User: The target is the divalent cation tolerance protein CutA from Candidatus Omnitrophota: MKYCMVFMTAPQGPEARSLADMLLKKRLCACVNIVKGMASFFWWQGRIDAARESLLIAKTEQRLLKKIVREVRRVHSYSVCEIIAMPIVAGSAPYLEWISASLRKGRTA

The starting binder is a nanobody, numbered sequentially along its chain: EVQLVESGGGLVQAGESLRLSCAASGSITGLLYMGWYRQPPGKQREGVAAIFSDGELSYAESVKGRFAISKANAKNTVYLQMNSLRPEDTAVYYCKVNTVDNKYWGQGTQVTVSS

Structure prediction before any mutation:
């Protein structure tokens, strides 16, 4: 199984929690970490701009990336959503197995 | 579909109170949160308060202790009690509902606070 981390940003307020709830309820991610109070600096229209944001880090299987992007864009307040992924090249076997188990709908027999 | 109707805006003096309401019509499935945003003149829309489906509350720092969000579950209605209003609270206030599949915005209600 190929696993990945998905990085997303959201404005401060309910949006980060809302995205995490949606992803978990749809079993698109096994886990979502939210880091509040992130200082963001970026090029915008020829200037360096700044914002305070929340960072979301989701752990999932790579096969779900296209669906994650679609579902996040449907409900995200940003018109341009920051959604990027990095492969998980290694990890503890029990943790990686837990990711896969958490993404299955229905109960284990 | 969900349709949102805000009411309760108006013109008040600094230090006074207003209560906004937002009635959600239609069937809400997969509710994540209901809440309020505001857009001050010439500024970007910003979050004010939210109530999540598990009852947890979220407030912007600038309104903590002055504003209170509540929900009437039987009517799918959310309220924003705004106390100790300041001129900087002047804005169009928008109701918002997020579900697992969609986001919905109200049309907005004007709140103007004069000194």
């Amino acid at each position: 199984m190929k696993y990945c981390m998905v990085f997303m940003t959201a404005p401060q307020g309910p949006e980060a929690r809302s995205l995490a709830d949606m992803l978990l309820k749809k079993r698109l991610c096994a886990c979502v970490n939210i880091v509040k109070g992130m200082a963001s600096f970026f090029w915008w229209q020829g200037r360096i701009d700044a914002a305070r944001e929340s960072l979301l880090i989701a752990k999932t299987e790579q096969r779900l990336l296209k669906k994650i992007v679609r579902e996040v864009r449907r409900v995200h307040s940003y018109s341009v959503c920051e959604i990027i992924a990095m492969p998980i090249v290694a990890g503890s076997a029990p943790y990686l197995e837990w990711i896969s188990a958490s993404l299955r709908k229905g109960r284990t027999a | 579909e969900v349709q949102l109707v805000e009411s309760g805006g108006g013109l008040v003096q600094a230090g006074e109170s207003l209560r906004l309401s937002c009635a959600a019509s239609g069937s809400i499935t997969g509710l994540l949160y209901m809440g309020w945003y505001r857009q001050p003149p010439g500024k970007q829309r910003e979050g004010v308060a939210a109530i999540f489906s598990d009852g947890e509350l979220s407030y912007a720092e600038s309104v903590k202790g002055r504003f209170a969000i509540s929900k009437a579950n039987a009517k799918n209605t959310v309220y924003l009690q705004m106390n100790s209003l300041r001129p900087e609270d002047t804005a169009v206030y928008y109701c918002k509902v997020n579900t697992v599949d969609n986001k919905y915005w109200g049309q907005g209600t004007q709140v103007t606070v004069s000194s």

Where do they meet?

Reply: Mainly along the target helix running from P14 to K26, with a second patch around V75 and H76. The nanobody uses all three CDRs and framework residue Y37. Every structure and binding change here is computed, not measured. Each variant is compared with the template, the best design so far.

User: What happens to binding in the F52Y variant?

Reply: It is predicted to go down. Either ring at this CDR2 position rests against target P14 and R17. The added hydroxyl finds no partner, and binder Y33 loses its hydrogen bond to target E15, which may explain the decline.

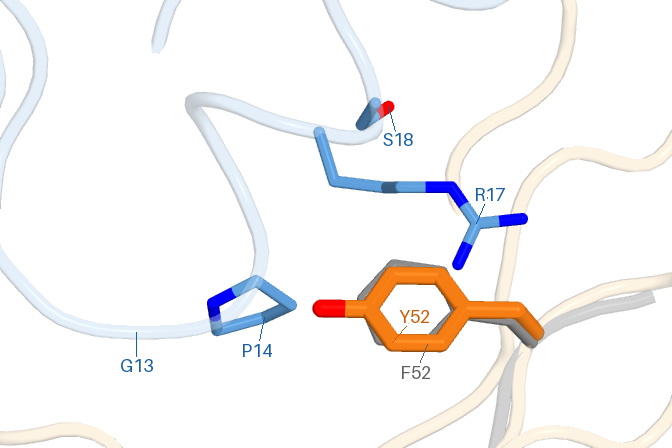
F52Y near target P14 and R17, with the old side chain gray, the new one orange and target residues blue. Throughout, dashed lines are the polar contacts of just the one model drawn; the description keeps to bonds found in a majority of the models.

User: Does V100Q tighten or loosen the modelled complex?

Reply: It loosens it. In CDR3, V100 lies against target K26, whose long hydrocarbon stem can suit a small nonpolar neighbor. The glutamine variant cannot be placed reliably, so its contacts are unknown.

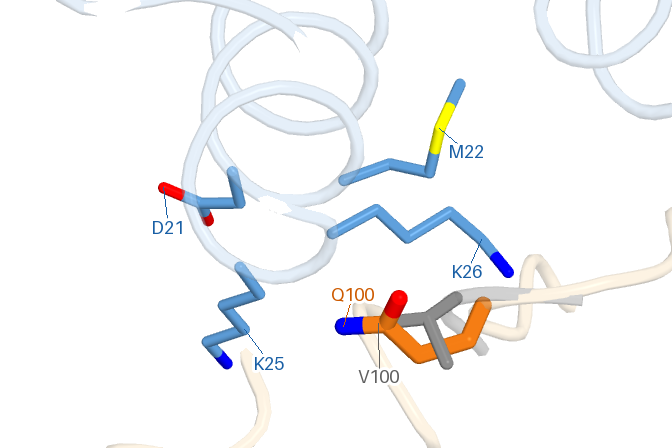
V100Q near target K25 and K26.

User: If we introduce D54E, should the binder improve?

Reply: No, expect a decline. D54 in CDR2 forms a salt bridge with target R17. The longer glutamate loses it and approaches the like charge of target D21, suggesting that reach matters as well as charge. Binder Y33 also loses its bond to target E15, and new CDR3 contacts with target R74 and V75 do not compensate.

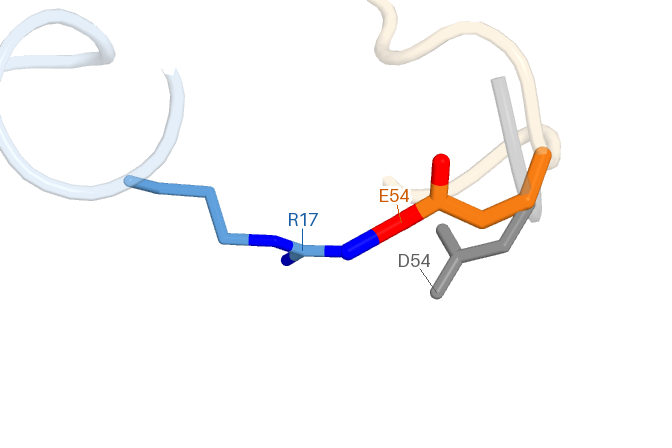
D54E near target R17.

User: Does S58Y compromise binding?

Reply: No, it is a predicted improvement and becomes the template. The CDR2 serine has no consistent contact, whereas tyrosine covers target G13 and P14. Glycine and proline offer an exposed surface that plausibly suits a flat ring. Binder D101 also gains a backbone hydrogen bond to target R74.

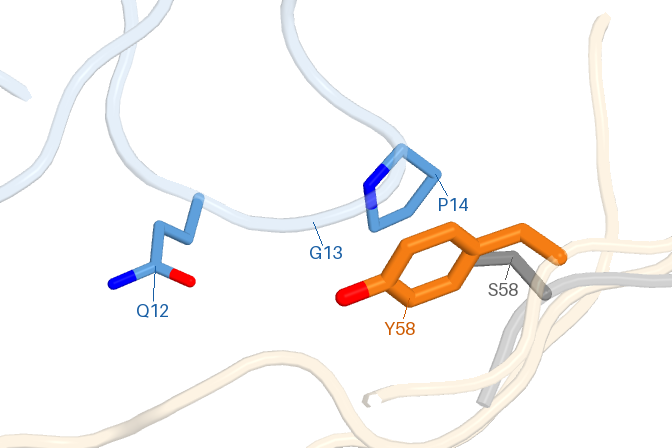
S58Y near target G13 and P14.

User: Could Y33H weaken the interaction?

Reply: Yes, the model suggests it does. Y33 in CDR1 presses against target P14 and S18. Histidine keeps the P14 contact and hydrogen-bonds to S18, but binder N98 loses its own S18 bond and binder L32 slips off target K25. Despite gains elsewhere, the smaller ring seems a poorer fit.

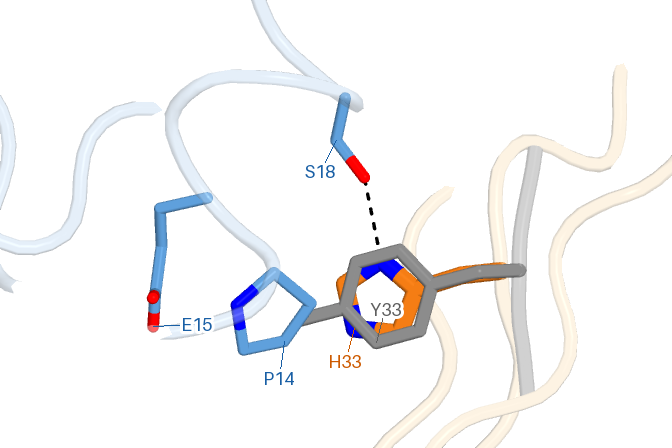
Y33H near target P14, E15 and S18.

User: What does N102P do to binding?

Reply: Predicted binding drops sharply. N102 only grazes target R74 and V75, and the variant has no dependable pose. Lost contacts hardly explain this; proline may distort the CDR3 backbone between binder D101 and K103.

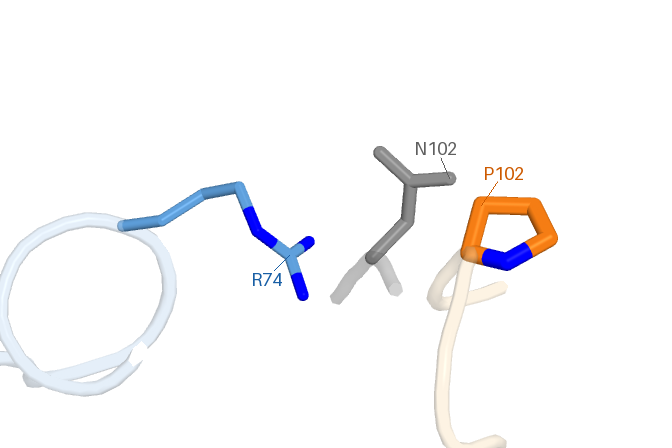
N102P near target R74.

User: Does L32I+F52Y make the complex tighter or looser?

Reply: Neither; modelled binding is about the same, so the template stays. In CDR1, isoleucine keeps leucine's contacts with target D21 and M22 but trades K25 for S18. Y52 now hydrogen-bonds to the target P14 backbone, and binder L31 gains a backbone bond to target K25. Both mutations may be tolerated, or their effects may cancel.

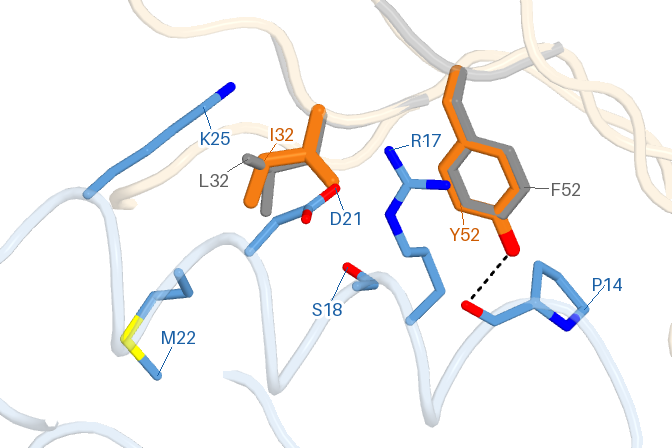
L32I+F52Y near target P14, R17, S18, D21, M22 and K25.

User: Should we expect an improvement from L32S?

Reply: No, weaker binding is expected. Serine hydrogen-bonds to target S18 and D21 but gives up leucine's packing against target M22 and K25. Covering the nonpolar methionine appears to be worth more than those polar contacts.

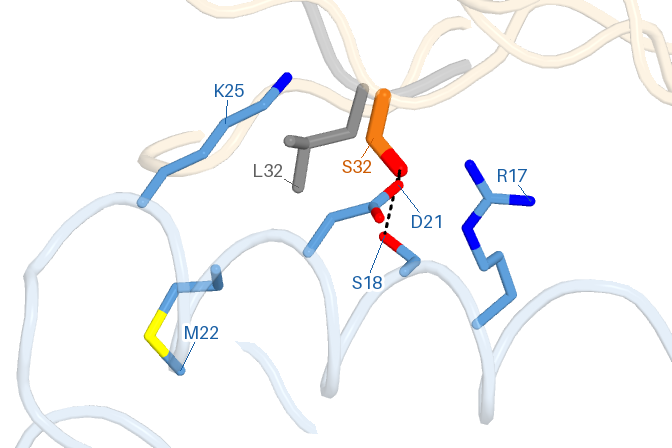
L32S near target S18, D21, M22 and K25.

User: Does L32I+Y33N set binding back?

Reply: Yes, severely, in the prediction. I32 packs as it did alongside F52Y, while N33 bonds to target S18 but leaves P14. Binder K96 and D101 lose their salt bridges to target E15 and R74, and binder N98 loses its S18 bond. Removing the ring at 33 is the likelier cause, though it is not isolated.

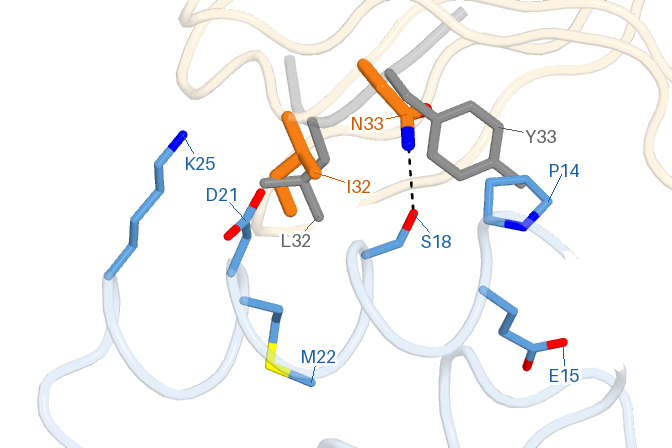
L32I+Y33N near target P14, E15, S18 and M22.

User: Could Y58F weaken the interaction?

Reply: Unlikely; predicted binding stays similar, and the template keeps tyrosine. Phenylalanine covers target G13 and P14 too, which suggests that the ring does the work and the hydroxyl is dispensable.

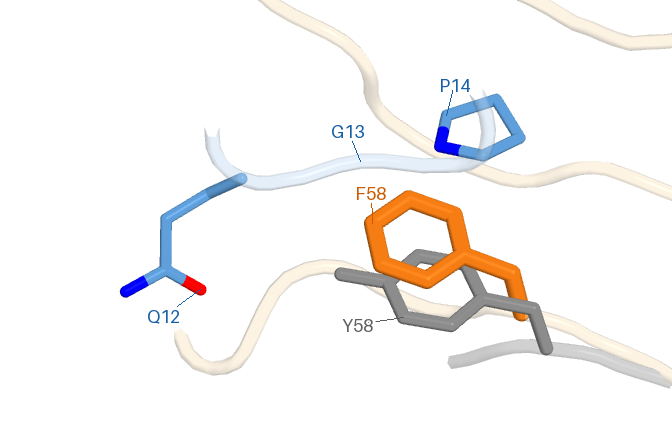
Y58F near target G13 and P14.

User: How does binding change with Y58S+D101N?

Reply: It is predicted to fall. Serine only brushes target G13 and P14. In CDR3, D101 has salt bridges to target K26 and R74 and a backbone bond to R74; asparagine makes just a hydrogen bond to K26, though it removes a like-charge approach to target E71. Since Y58S undoes an earlier gain, the cost of D101N itself is unclear.

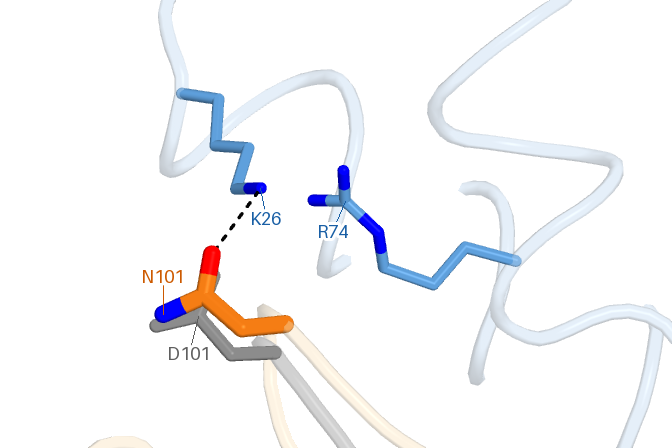
D101N near target K26 and R74.

User: In the model, does F52Y+K103R tighten or loosen the complex?

Reply: It tightens it, and both mutations enter the template. Y52 keeps its packing on target P14 and R17 and bonds to the P14 backbone. In CDR3, K103 bonds to the backbone of target V75 and H76; arginine instead bonds only to H76, still lying against V75. Binder Y33 adds packing on target E15. F52Y alone fares worse in the starting design, so arginine may be contributing, but no variant isolates it.

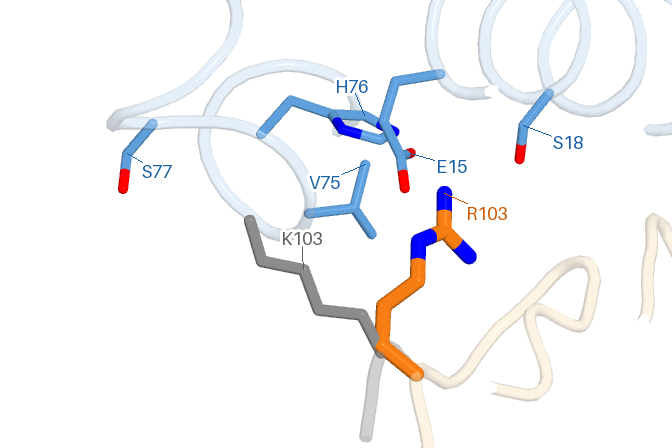
K103R near target V75 and H76.

User: Would introducing K96Y improve the binder?

Reply: No, expect a large decline. K96 in CDR3 forms a salt bridge with target E15, while tyrosine makes no lasting contact. Binder Y33 and Y37 lose their hydrogen bonds to E15 as well, so the lysine probably anchors a whole network around that carboxylate.

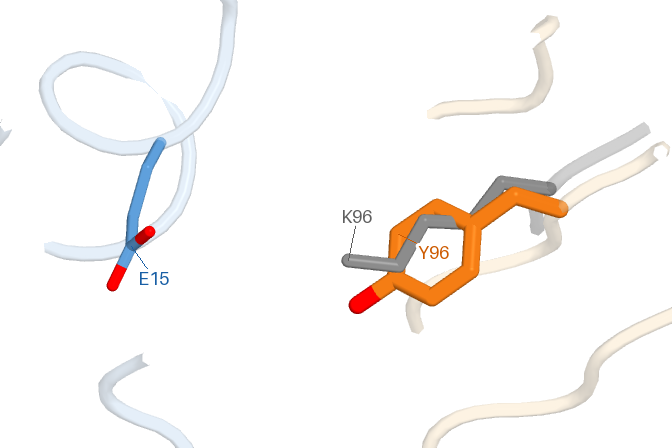
K96Y near target E15.

User: Does Y52L+Y58D compromise binding?

Reply: Yes, the predicted loss is large. Leucine retains target R17 but loses both the packing and the backbone bond at P14, and aspartate touches only target G13. Binder Y37 also leaves P14, while binder Y33 and N98 lose contacts with target E15. Stripping two rings from around the proline is a plausible cause, though their shares cannot be separated.

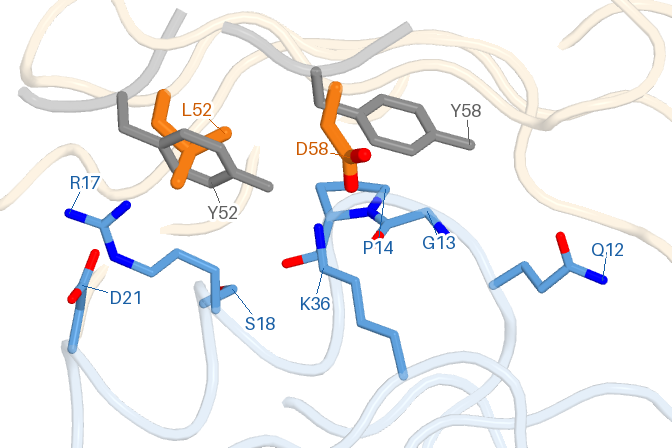
Y52L+Y58D near target G13, P14 and R17.

User: Might Y52D+S53E weaken the interaction?

Reply: Yes, it is predicted to weaken it greatly. In the template, Y52 covers target P14 and R17, and S53 skims target K25. The variant's pose is too uncertain to read. It may suffer from losing the ring, or from crowding more acids beside binder D54 and E56, near target D21.

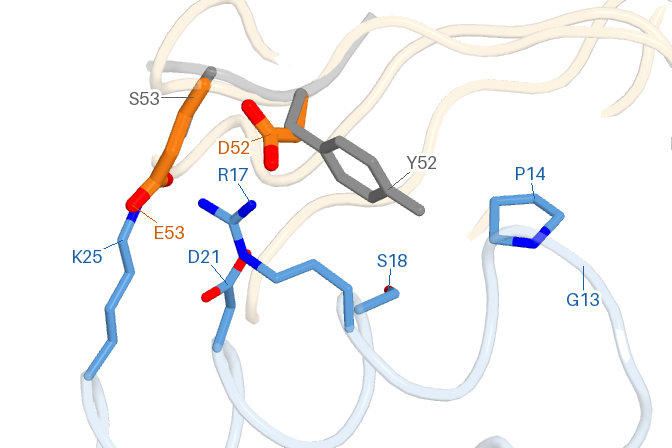
Y52D+S53E laid onto the template's pose, near target P14, R17, D21 and K25.

User: What happens to binding with Y58D+N102G?

Reply: It goes down steeply in the model. Aspartate scarcely reaches target G13 and P14, and binder Y52 loses its P14 backbone bond. Binder Y33 and N98 again lose contacts with target E15. Neither residue at 102 engages the target much, though glycine could loosen CDR3. Both Y58D variants fare badly, which hints that an acid is unsuited there, but neither tests it alone.

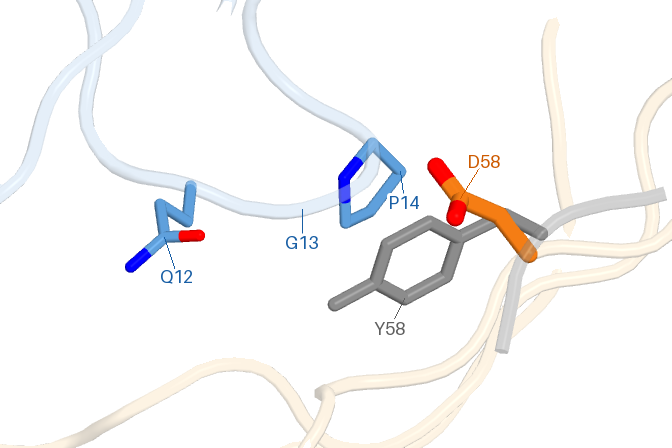
Y58D near target G13 and P14.

User: Is the complex tighter or looser with L32H+R103Y?

Reply: Much looser, by prediction. The mutations replace leucine's packing across target S18, D21, M22 and K25, and arginine's contacts with target V75 and H76. No trustworthy pose emerges, so either ring, or both, could be responsible.

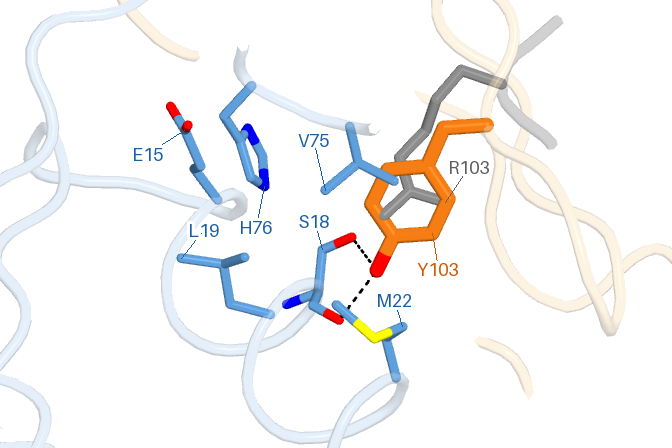
R103Y near target M22, V75 and H76.

User: Which design is best overall, and what does this target want?

Reply: The best carries F52Y+S58Y+K103R: EVQLVESGGGLVQAGESLRLSCAASGSITGLLYMGWYRQPPGKQREGVAAIYSDGELYYAESVKGRFAISKANAKNTVYLQMNSLRPEDTAVYYCKVNTVDNRYWGQGTQVTVSS

It is predicted to bind far better than the start, with moderate confidence in the modelled interface.

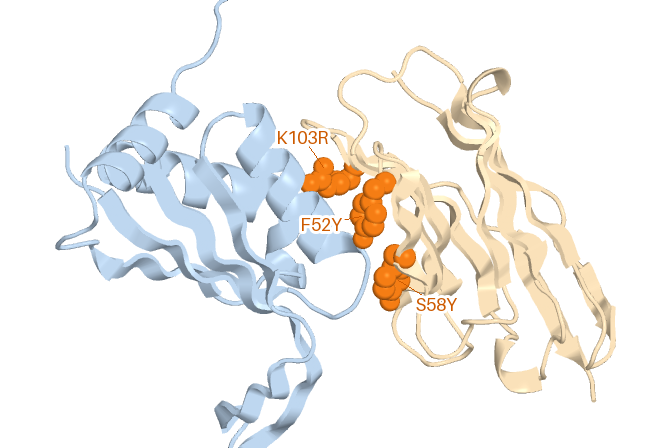
The final complex, with the target pale blue, the binder pale orange and the side chains changed from the start as orange spheres.

The predictions favor aromatic rings around target G13 and P14: tyrosine at binder 33, tyrosine or phenylalanine at 58, and a ring at 52, where tyrosine helps only in company with R103. They favor leucine, or perhaps isoleucine, at 32 against target M22, and valine over glutamine at 100.

Around that packing, they favor matched charges and hydrogen bonds. Binder K96, supported by Y33, Y37 and N98, holds target E15. Binder D54 and E56 pair with target R17, binder D101 pairs with target K26 and R74, and binder R103 meets target V75 and H76.

They argue against trading these rings or L32 for small polar side chains, lengthening D54, replacing K96 with tyrosine, or putting proline at 102. Variants with added acids at 52, 53 or 58 also fare poorly, though those mutations appear only in pairs.